# Designing an antibody Fv against a Thalassotalea antitoxin Xre/MbcA/ParS-like toxin-binding domain-containing protein

Target sequence (residues cited without a prefix): MKNDDLATILARHPKIHSSLLEVFKKEDVALRWLKSPRIQLGNKAPIDVLADDESAVEDLLYRIKTGDFS

Starting Fv (heavy chain H: and light chain L:, each numbered sequentially): VH: QVHLEESGGGLVKPGGSLRLSCVASGFKFSRHHMSWIRQAPGKGLEWLSYITSDGEPYSNADSMKGRFTISRDNARSSLYLQVHSLRVEDTAVYYCARIMDAFFDDLITVLHWGQGTLVTVSS VL: QSALTQPPSASGTPGQRVTISCSGSSSNDDSDGGHWYQQLPGTAPKLLIYSEIFRPSGVPDRFSGSRSGTSASLAISGLRSEDEADYYCAAPDGSGSTLVFGTGTKVTVL

The predicted pose of the binder on its target:
């Protein structure tokens, strides 16, 4: 999992895959974001949240896209 | 309400030194990367240095040649820039800058700017 | 550090659309000008657009960003007198640890 590429990790999450590339542009940057703990996700990395709460990751990306930096 | 207040500017002779300060409020300072950016009168913007939320400095310009040192004090919500060996061309407004915190260095951009502090280097 | 290239000036009359281009250097780094800042006279810069097309909360939607090939663009539609300002594009450098600014564009409302 940690060394897989973005397409493999997000094979079941195509909406998140496209959002990550729209925001971050580059795969290595998007992977780093996906693997880093986020306080908005209770200090869990988005990659560790995907299976149980995809909408939480989608909501965080939506906040980034809409300029909600609260 | 986010606020960044710079201080410590003023008139200095060539070869002199100054310590610029920035006090932050309205956000959790210790969780955010910070930067200093300057603007010479009538000129564009120049990035100087960047410091992570936990205090790791990254300074990659010619200003890095030992003349400029960034630091922070998270307990006081304060950012600092120590400037040495000042030259006339260092005359500028110096801005304290909050980096976009949702992106741990993944998307570097400035989210909020202070009002700036003027440094004038003149004989 | 190399600056991103912008036209030095642009102008329009109230209600018109003004477009500002931003291009990276031929050095082919990450300096594609995906962020935009507005600097009103006598004030600090303010974030207007980030990551090419996104607006922070509170920025009116008459400010829009886009990309055409290797160039980023800022468009100001419905131009108003309060839009008279300097506009700077910016992007991370190739290392990703510094921000490179454009040369700046002065927008004049006639």
């Amino acid at each position: 999992m940690k060394n897989d590429d973005l397409a493999t990790i997000l094979a079941r999450h195509p909406k998140i895959h496209s959002s990550l590339l729209e925001v971050f542009k580059k795969e290595d940057v998007a992977l780093r974001w996906l693997k880093s703990p986020r306080i908005q996700l209770g200090n869990k990395a988005p990659i560790d949240v995907l299976a149980d709460d995809e909408s939480a990751v989608e909501d965080l990306l939506y906040r980034i896209k809409t300029g909600d930096f609260s | 309400q986010v606020h960044l207040e710079e201080s410590g500017g003023g008139l200095v002779k060539p070869g002199g030194s100054l310590r610029l300060s920035c006090v932050a409020s309205g956000f959790k300072f210790s969780r955010h990367h910070m930067s200093w950016i300057r603007q010479a009168p009538g000129k564009g913007l120049e990035w100087l240095s960047y410091i992570t939320s936990d205090g790791e400095p990254y300074s990659n310009a010619d200003s890095m040649k030992g003349r400029f040192t960034i630091s922070r004090d998270n307990a006081r919500s304060s950012l600092y820039l120590q400037v040495h060996s000042l030259r006339v061309e260092d005359t500028a407004v110096y801005y304290c800058a909050r980096i976009m915190d949702a992106f741990f260095d993944d998307l570097i951009t400035v989210l909020h700017w202070g009002q700036g502090t003027l440094v004038t280097v003149s004989s | 550090q190399s600056a991103l290239t912008q036209p030095p000036s642009a102008s329009g009359t109230p209600g018109q659309r003004v477009t500002i281009s931003c291009s990276g250097s031929s050095s082919n780094d990450d300096s594609d000008g995906g962020h935009w800042y507005q600097q009103l006279p006598g004030t600090a810069p303010k974030l207007l657009i980030y990551s090419e097309i996104f607006r922070p909360s509170g920025v009116p939607d008459r400010f829009s960003g886009s990309r055409s090939g290797t160039s980023a663009s800022l468009a100001i539609s419905g131009l108003r007198s309060e839009d008279e300002a300097d506009y700077y594009c910016a992007a991370p450098d190739g290392s990703g640890s510094t921000l490179v600014f454009g040369t700046g564009t002065k927008v004049t409302v006639l």

Every structure and binding effect described here was predicted by computation rather than measured.

## Trial 1: H:D106E + L:Y50G + L:F54Y

These mutations lay in CDR-H3, the light-chain framework and CDR-L2, respectively. The starting design could not be placed reliably on the target, so the original contacts were unknown. Predicted affinity fell. The variant's position was also uncertain, leaving no structural explanation.

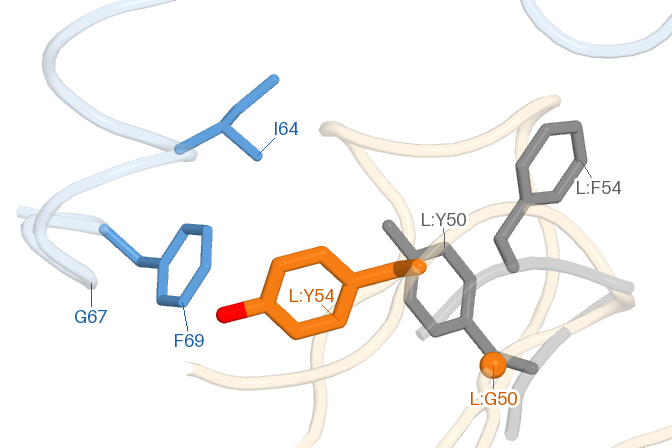
L:F54Y and L:Y50G with target I64, G67 and F69; old side chains are gray, new ones orange and target residues blue. The close-ups each come from a single predicted structure, whose polar contacts are dashed; a bond that most other predictions lack is treated as absent in the text.

## Trial 2: H:F103L

Leucine replaced a CDR-H3 phenylalanine whose partners were likewise unknown. Predicted binding was essentially unchanged. H:L103 lay against Q40 and L60 and hydrogen-bonded to W33 through its backbone, but these contacts brought no evident advantage.

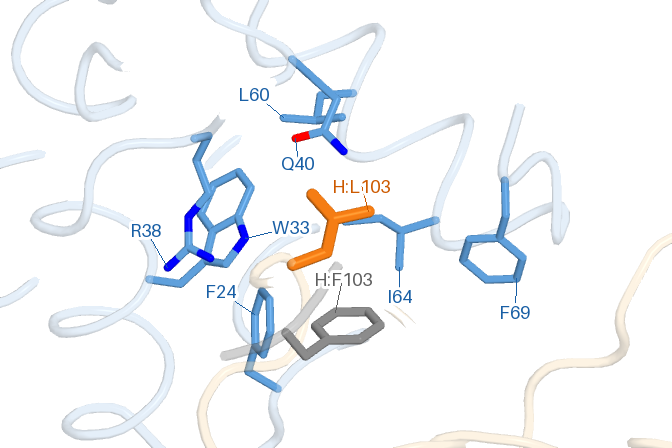
H:F103L with target W33, Q40, L60 and nearby residues.

## Trial 3: L:I53N

A CDR-L2 isoleucine, also without established contacts, became a polar asparagine. Predicted affinity stayed about level. L:N53 formed a hydrogen bond to K25, apparently too little to matter, and the starting design was retained.

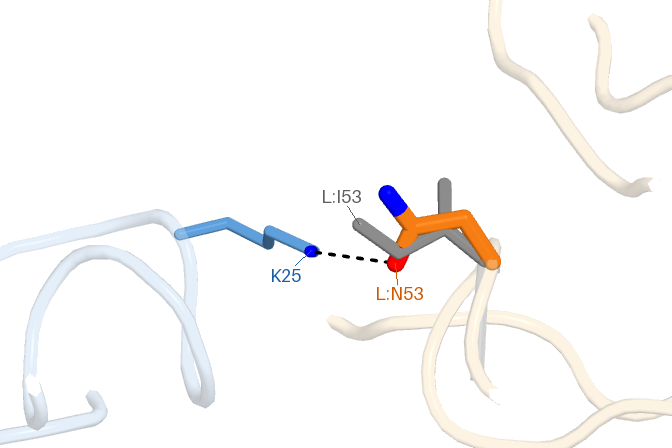
L:I53N with target K25.

## Trial 4: H:R31M + H:A102L + H:F104P

This trial removed a CDR-H1 charge and reshaped CDR-H3, at positions with no known partners. The modelled interaction got stronger, and the variant became the best design so far.

H:M31 rested on I39, and H:P104 on F24 and W33. H:L102 touched Q40, L60, I64 and F69, with its backbone hydrogen-bonded to W33. Nonpolar side chains plausibly suited this largely hydrophobic surface, though no single mutation could be credited.

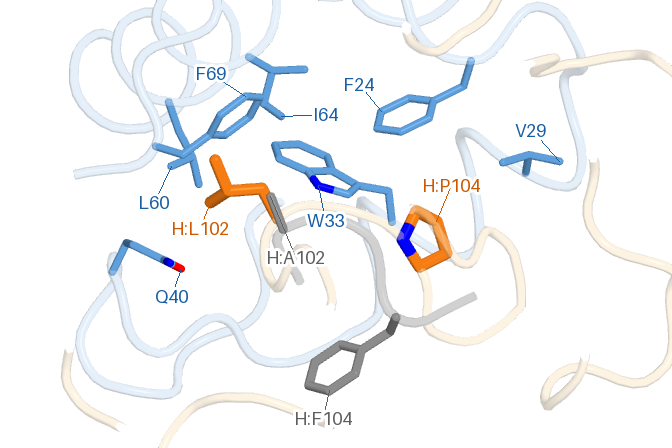
H:A102L and H:F104P with target F24, V29, W33, Q40, L60, I64 and F69.

## Trial 5: L:Y50P

The framework residue L:Y50 lay against I64, G67 and F69 and hydrogen-bonded to the backbone of I64 and G67. Substituting proline was predicted to impair binding, and the variant could no longer be positioned with confidence. Proline lacks both the broad ring and the hydroxyl, so it probably could not fill tyrosine's double role.

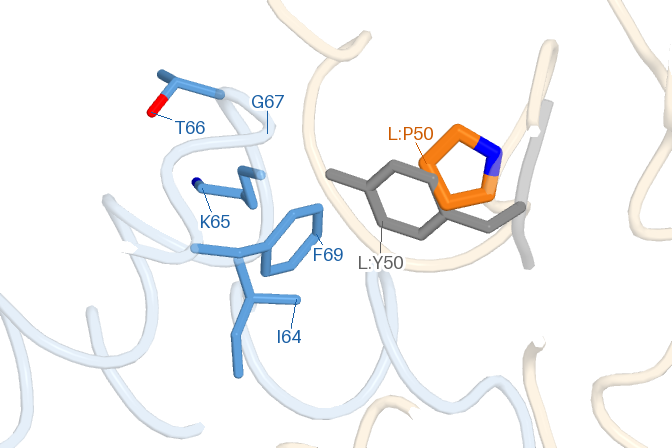
L:Y50P, overlaid on the earlier pose, with target I64, G67, F69 and their neighbours.

## Trial 6: H:L102Y

Tyrosine replaced the CDR-H3 leucine that contacted Q40, L60, I64 and F69. Predicted affinity rose, making this the best design so far. H:Y102 kept those partners and the backbone bond to W33, while L:S51 gained a hydrogen bond to the V23 backbone. The larger, flatter side chain may have filled the same site more completely.

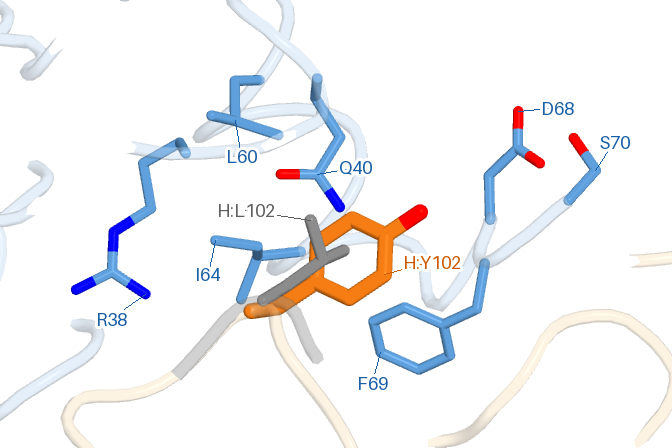
H:L102Y with target Q40, L60, I64, F69 and nearby residues.

## Trial 7: L:S31K

In CDR-L1, L:S31 only grazed K26. Exchanging it for lysine had no appreciable effect on predicted binding, and the mutation was not kept. L:K31 found no lasting partner, as might be expected at the rim of the interface. A new hydrogen bond from H:Y102 to R63 brought no net benefit.

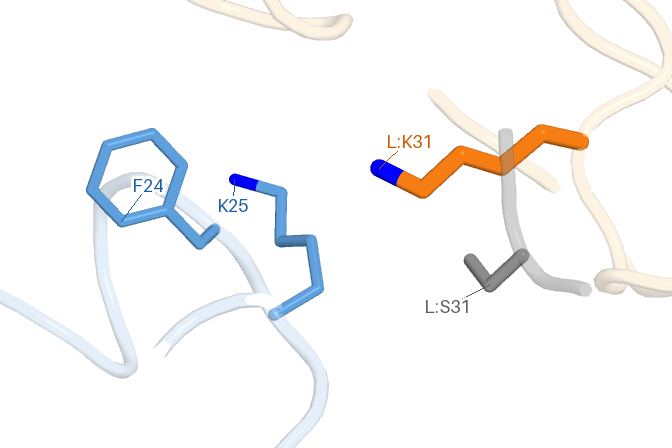
L:S31K with target F24 and K25.

## Trial 8: L:D29S + L:R55F + L:S57T

L:D29 in CDR-L1 had no persistent contact. In CDR-L2, L:R55 brushed T66 and G67, and L:S57 shared a backbone-to-backbone hydrogen bond with G67. Together, the mutations were predicted to weaken binding.

L:S29 remained free, L:F55 was as marginal as the arginine, and L:T57 kept the backbone bond while adding another to the G67 backbone. These contacts did not explain the decline.

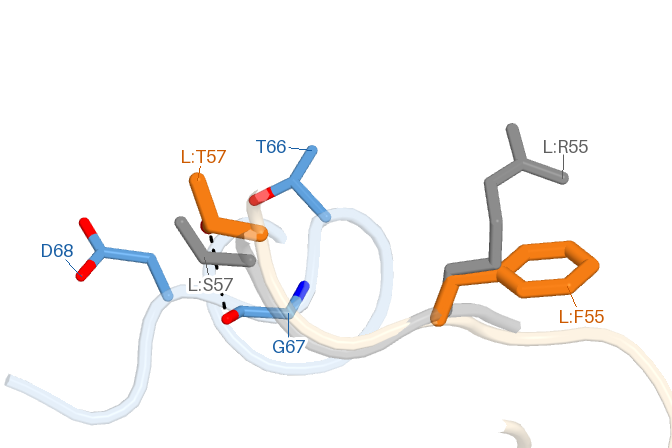
L:S57T and L:R55F with target T66, G67 and D68.

## Trial 9: H:L111F

H:L111 in CDR-H3 leaned on F69. Enlarging it to phenylalanine gave a predicted loss. H:F111 still met F69, and H:Y102 again bonded to R63, so the contacts offered no clear cause. The rigid ring may have fitted the space less comfortably than leucine.

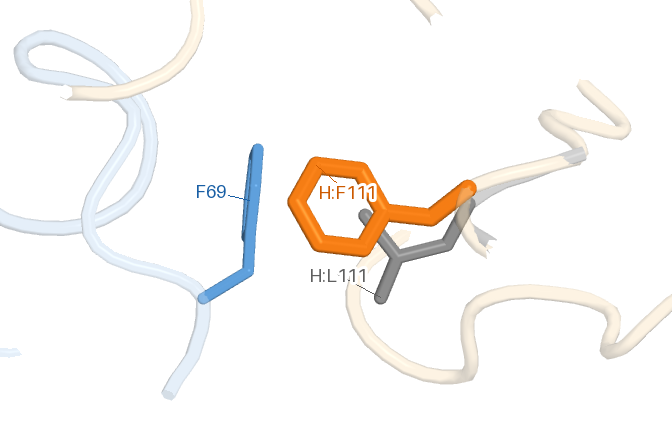
H:L111F with target F69.

## Trial 10: H:M100L

Another CDR-H3 residue touching F69, H:M100, was changed to leucine. This variant was predicted to bind more tightly and became the best design so far.

H:L100 kept the F69 contact, and being branched and less flexible than methionine, it may have lost less freedom on binding. The bond between H:Y102 and R63 appeared too, but having accompanied neutral and unfavorable mutations, it was an unconvincing explanation.

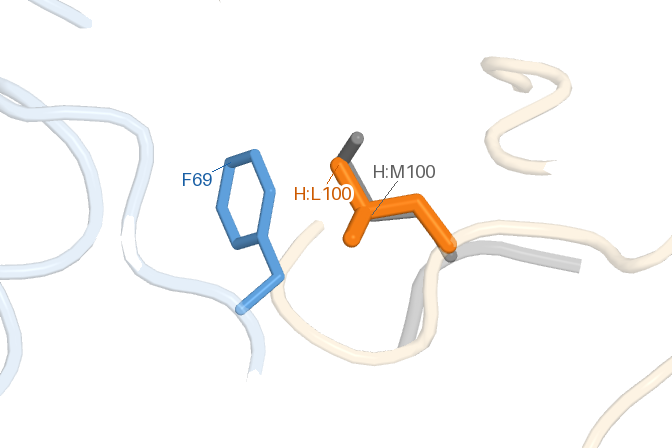
H:M100L with target F69.

## Trial 11: L:F54Q + L:S57Q

In CDR-L2, L:F54 sat against E22, V23 and K65, while L:S57 made its backbone bond to G67. With glutamine at both positions, predicted affinity fell sharply.

L:Q57 preserved that bond, but L:Q54 merely skimmed K25 and K65. H:L107 lost contact with F24, L:Y50 stopped pressing on I64, and L:S51 lost its bond to V23, although H:P104 picked up R32. Removal of the ring was the likelier cause, but the paired mutations left this unproven.

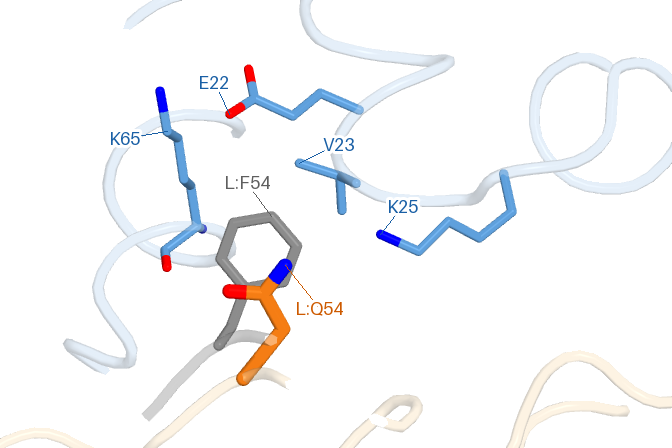
L:F54Q with target E22, V23, K25 and K65.

## Trial 12: H:P104L

The CDR-H3 proline, nestled among F24, V29 and W33, was replaced by leucine. The modelled interaction got much weaker. H:L104 retained only a glancing contact with W33, and H:D101 lost its hydrogen bond to Q40. Hydrophobicity alone was evidently insufficient. Proline probably both fitted this spot and held the loop in a shape that served its neighbours.

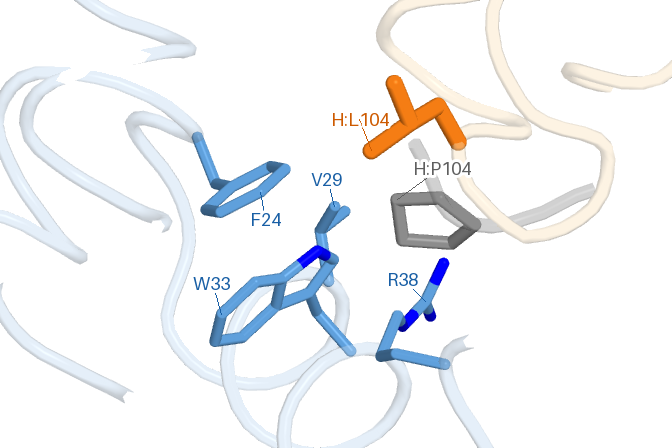
H:P104L with target F24, V29, W33 and R38.

## Trial 13: L:D32Y + L:E52D

L:D32 in CDR-L1 had no stable partner, whereas L:E52 in CDR-L2 lay against K25 and formed a salt bridge with it. The pair of mutations was predicted to improve binding and was carried forward.

L:Y32 now rested on K26, and the shorter L:D52 maintained both kinds of contact with K25. An aromatic ring can cover the nonpolar stem of a lysine, which may have helped, but neither mutation was tested alone.

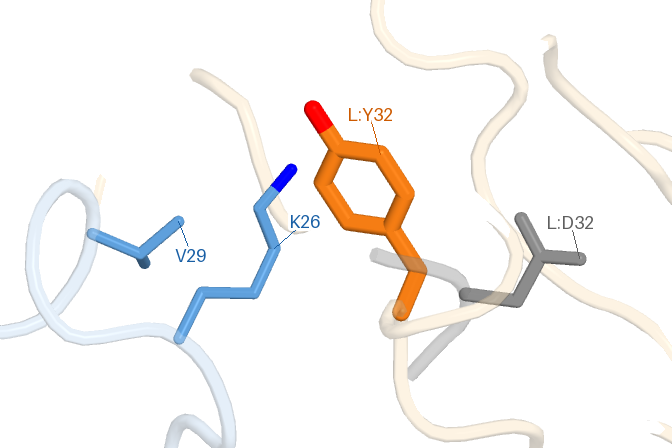
L:D32Y with target K26 and V29.

## Trial 14: H:Y102L + H:T109I

Within CDR-H3, H:Y102 contacted Q40, L60, I64 and F69, while H:T109 made no sustained contact. The variant was predicted to bind more weakly. H:L102 no longer reached L60, H:I109 engaged nothing, and H:D106 slipped off V29. This agreed with the earlier preference for tyrosine, although H:T109I may have contributed.

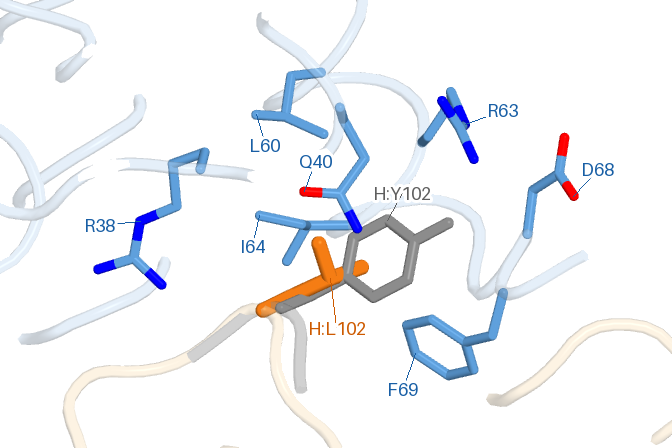
H:Y102L with target Q40, L60, I64, F69 and nearby residues.

## Trial 15: H:Y102L + L:F54L

The same tyrosine mutation was combined with leucine at L:F54, whose ring covered E22, V23 and K65. A large predicted loss followed.

H:L102 held I64 and F69 and added a backbone bond to R38, but gave up Q40 and L60. L:L54 only lightly touched V23, I64 and K65. H:F103 lost V23, H:D106 lost V29, and the salt bridge from L:D52 to K25 disappeared. Shrinking both aromatic residues apparently loosened the interface across both chains.

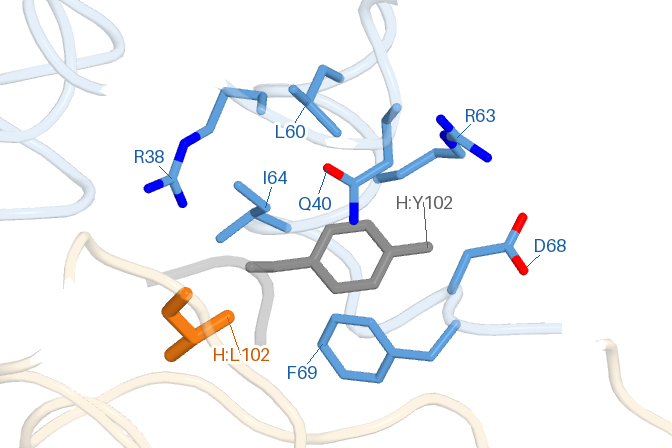
H:Y102L with target R38, Q40, L60, I64, F69 and nearby residues.

## Trial 16: L:F54L

Here the phenylalanine against E22, V23 and K65 was the only residue mutated. Predicted affinity fell steeply. L:L54 kept only K65, and H:D106 again left V29. This mutation therefore sufficed for a large predicted loss. Since both variants with leucine and the one with glutamine fared poorly, the site probably needed the ring's breadth to span its partners.

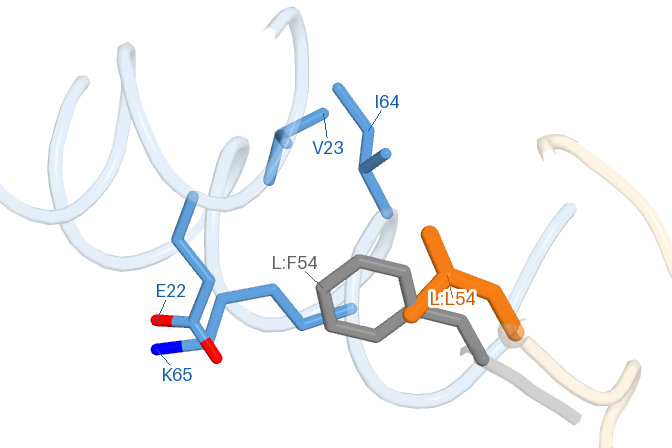
L:F54L with target E22, V23, I64 and K65.

## Trial 17: H:D101A + L:S57R

H:D101 in CDR-H3 hydrogen-bonded to Q40, and L:S57 to the G67 backbone. The modelled interaction got weaker with these mutations.

L:R57 kept its backbone bond and lay against D68, forming a salt bridge. However, H:A101 made only faint contact with R38 and Q40, and H:D106 lost V29. The new ion pair may not have repaid the missing Q40 bond, though the two effects were not separated.

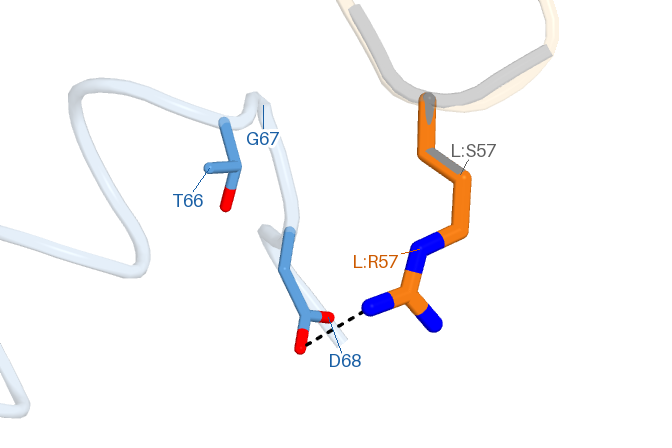
L:S57R with target T66, G67 and D68.

## Trial 18: H:S53Y

Tyrosine replaced a CDR-H2 serine that had no consistent contact with the target. Predicted affinity declined. H:Y53 did not engage the target either, so any cause was presumably indirect.

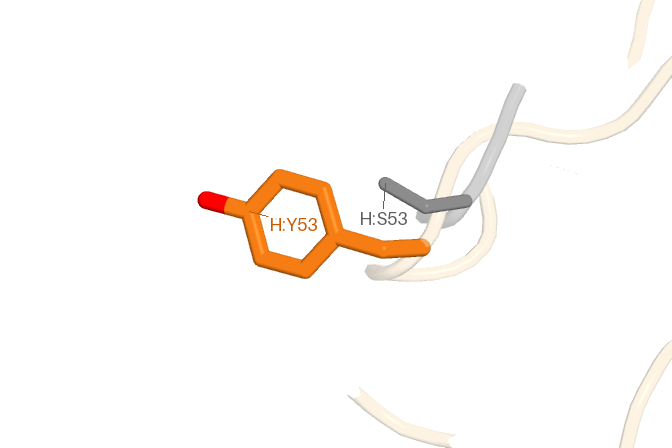
H:S53Y, with no target residue near enough to be drawn.

## The final design

The best design overall came from trial 13 and differed from the start by H:R31M + H:M100L + H:A102Y + H:F104P + L:D32Y + L:E52D. It was predicted to bind far more tightly, with a confidently modelled interface.

Final sequence: VH: QVHLEESGGGLVKPGGSLRLSCVASGFKFSMHHMSWIRQAPGKGLEWLSYITSDGEPYSNADSMKGRFTISRDNARSSLYLQVHSLRVEDTAVYYCARILDYFPDDLITVLHWGQGTLVTVSS VL: QSALTQPPSASGTPGQRVTISCSGSSSNDDSYGGHWYQQLPGTAPKLLIYSDIFRPSGVPDRFSGSRSGTSASLAISGLRSEDEADYYCAAPDGSGSTLVFGTGTKVTVL

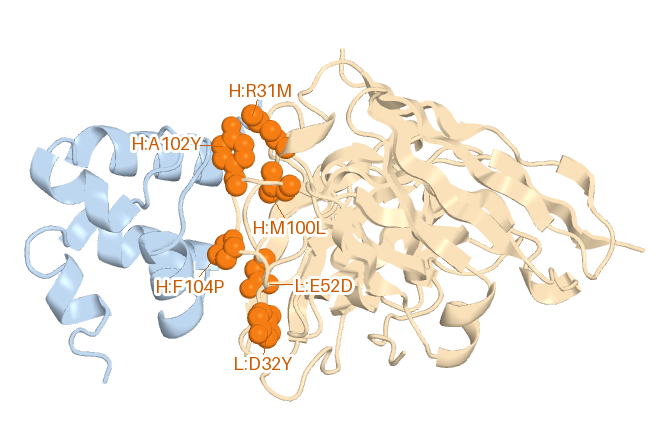
The final complex, with the target pale blue, the binder pale orange and side chains that differ from the start as orange spheres.

## What this target wants from a binder

The predictions favored a closely fitted, hydrophobic CDR-H3. This meant tyrosine at H:102 against Q40, L60, I64 and F69, proline at H:104 against F24, V29 and W33, and leucines at H:100 and H:111 beside F69. H:F103 and H:L107 added cover around F24, and H:M31 met I39. On the light chain, the predictions favored tyrosine at L:50, bonding to the target backbone, and phenylalanine at L:54, spanning E22, V23 and K65.

Acidic side chains complemented the surrounding polar residues: H:D101 with Q40, H:D106 with R32, L:D52 with K25 and L:D29 with K26, which L:Y32 also touched. Their individual contributions were not isolated.

The mutations most clearly to avoid, by these predictions, were leucine at L:54 or H:104, followed by proline at L:50 and added bulk at H:111 or H:53. An extra hydrogen bond or salt bridge did not ensure a predicted gain, and the shape of the central side chains appeared to matter more.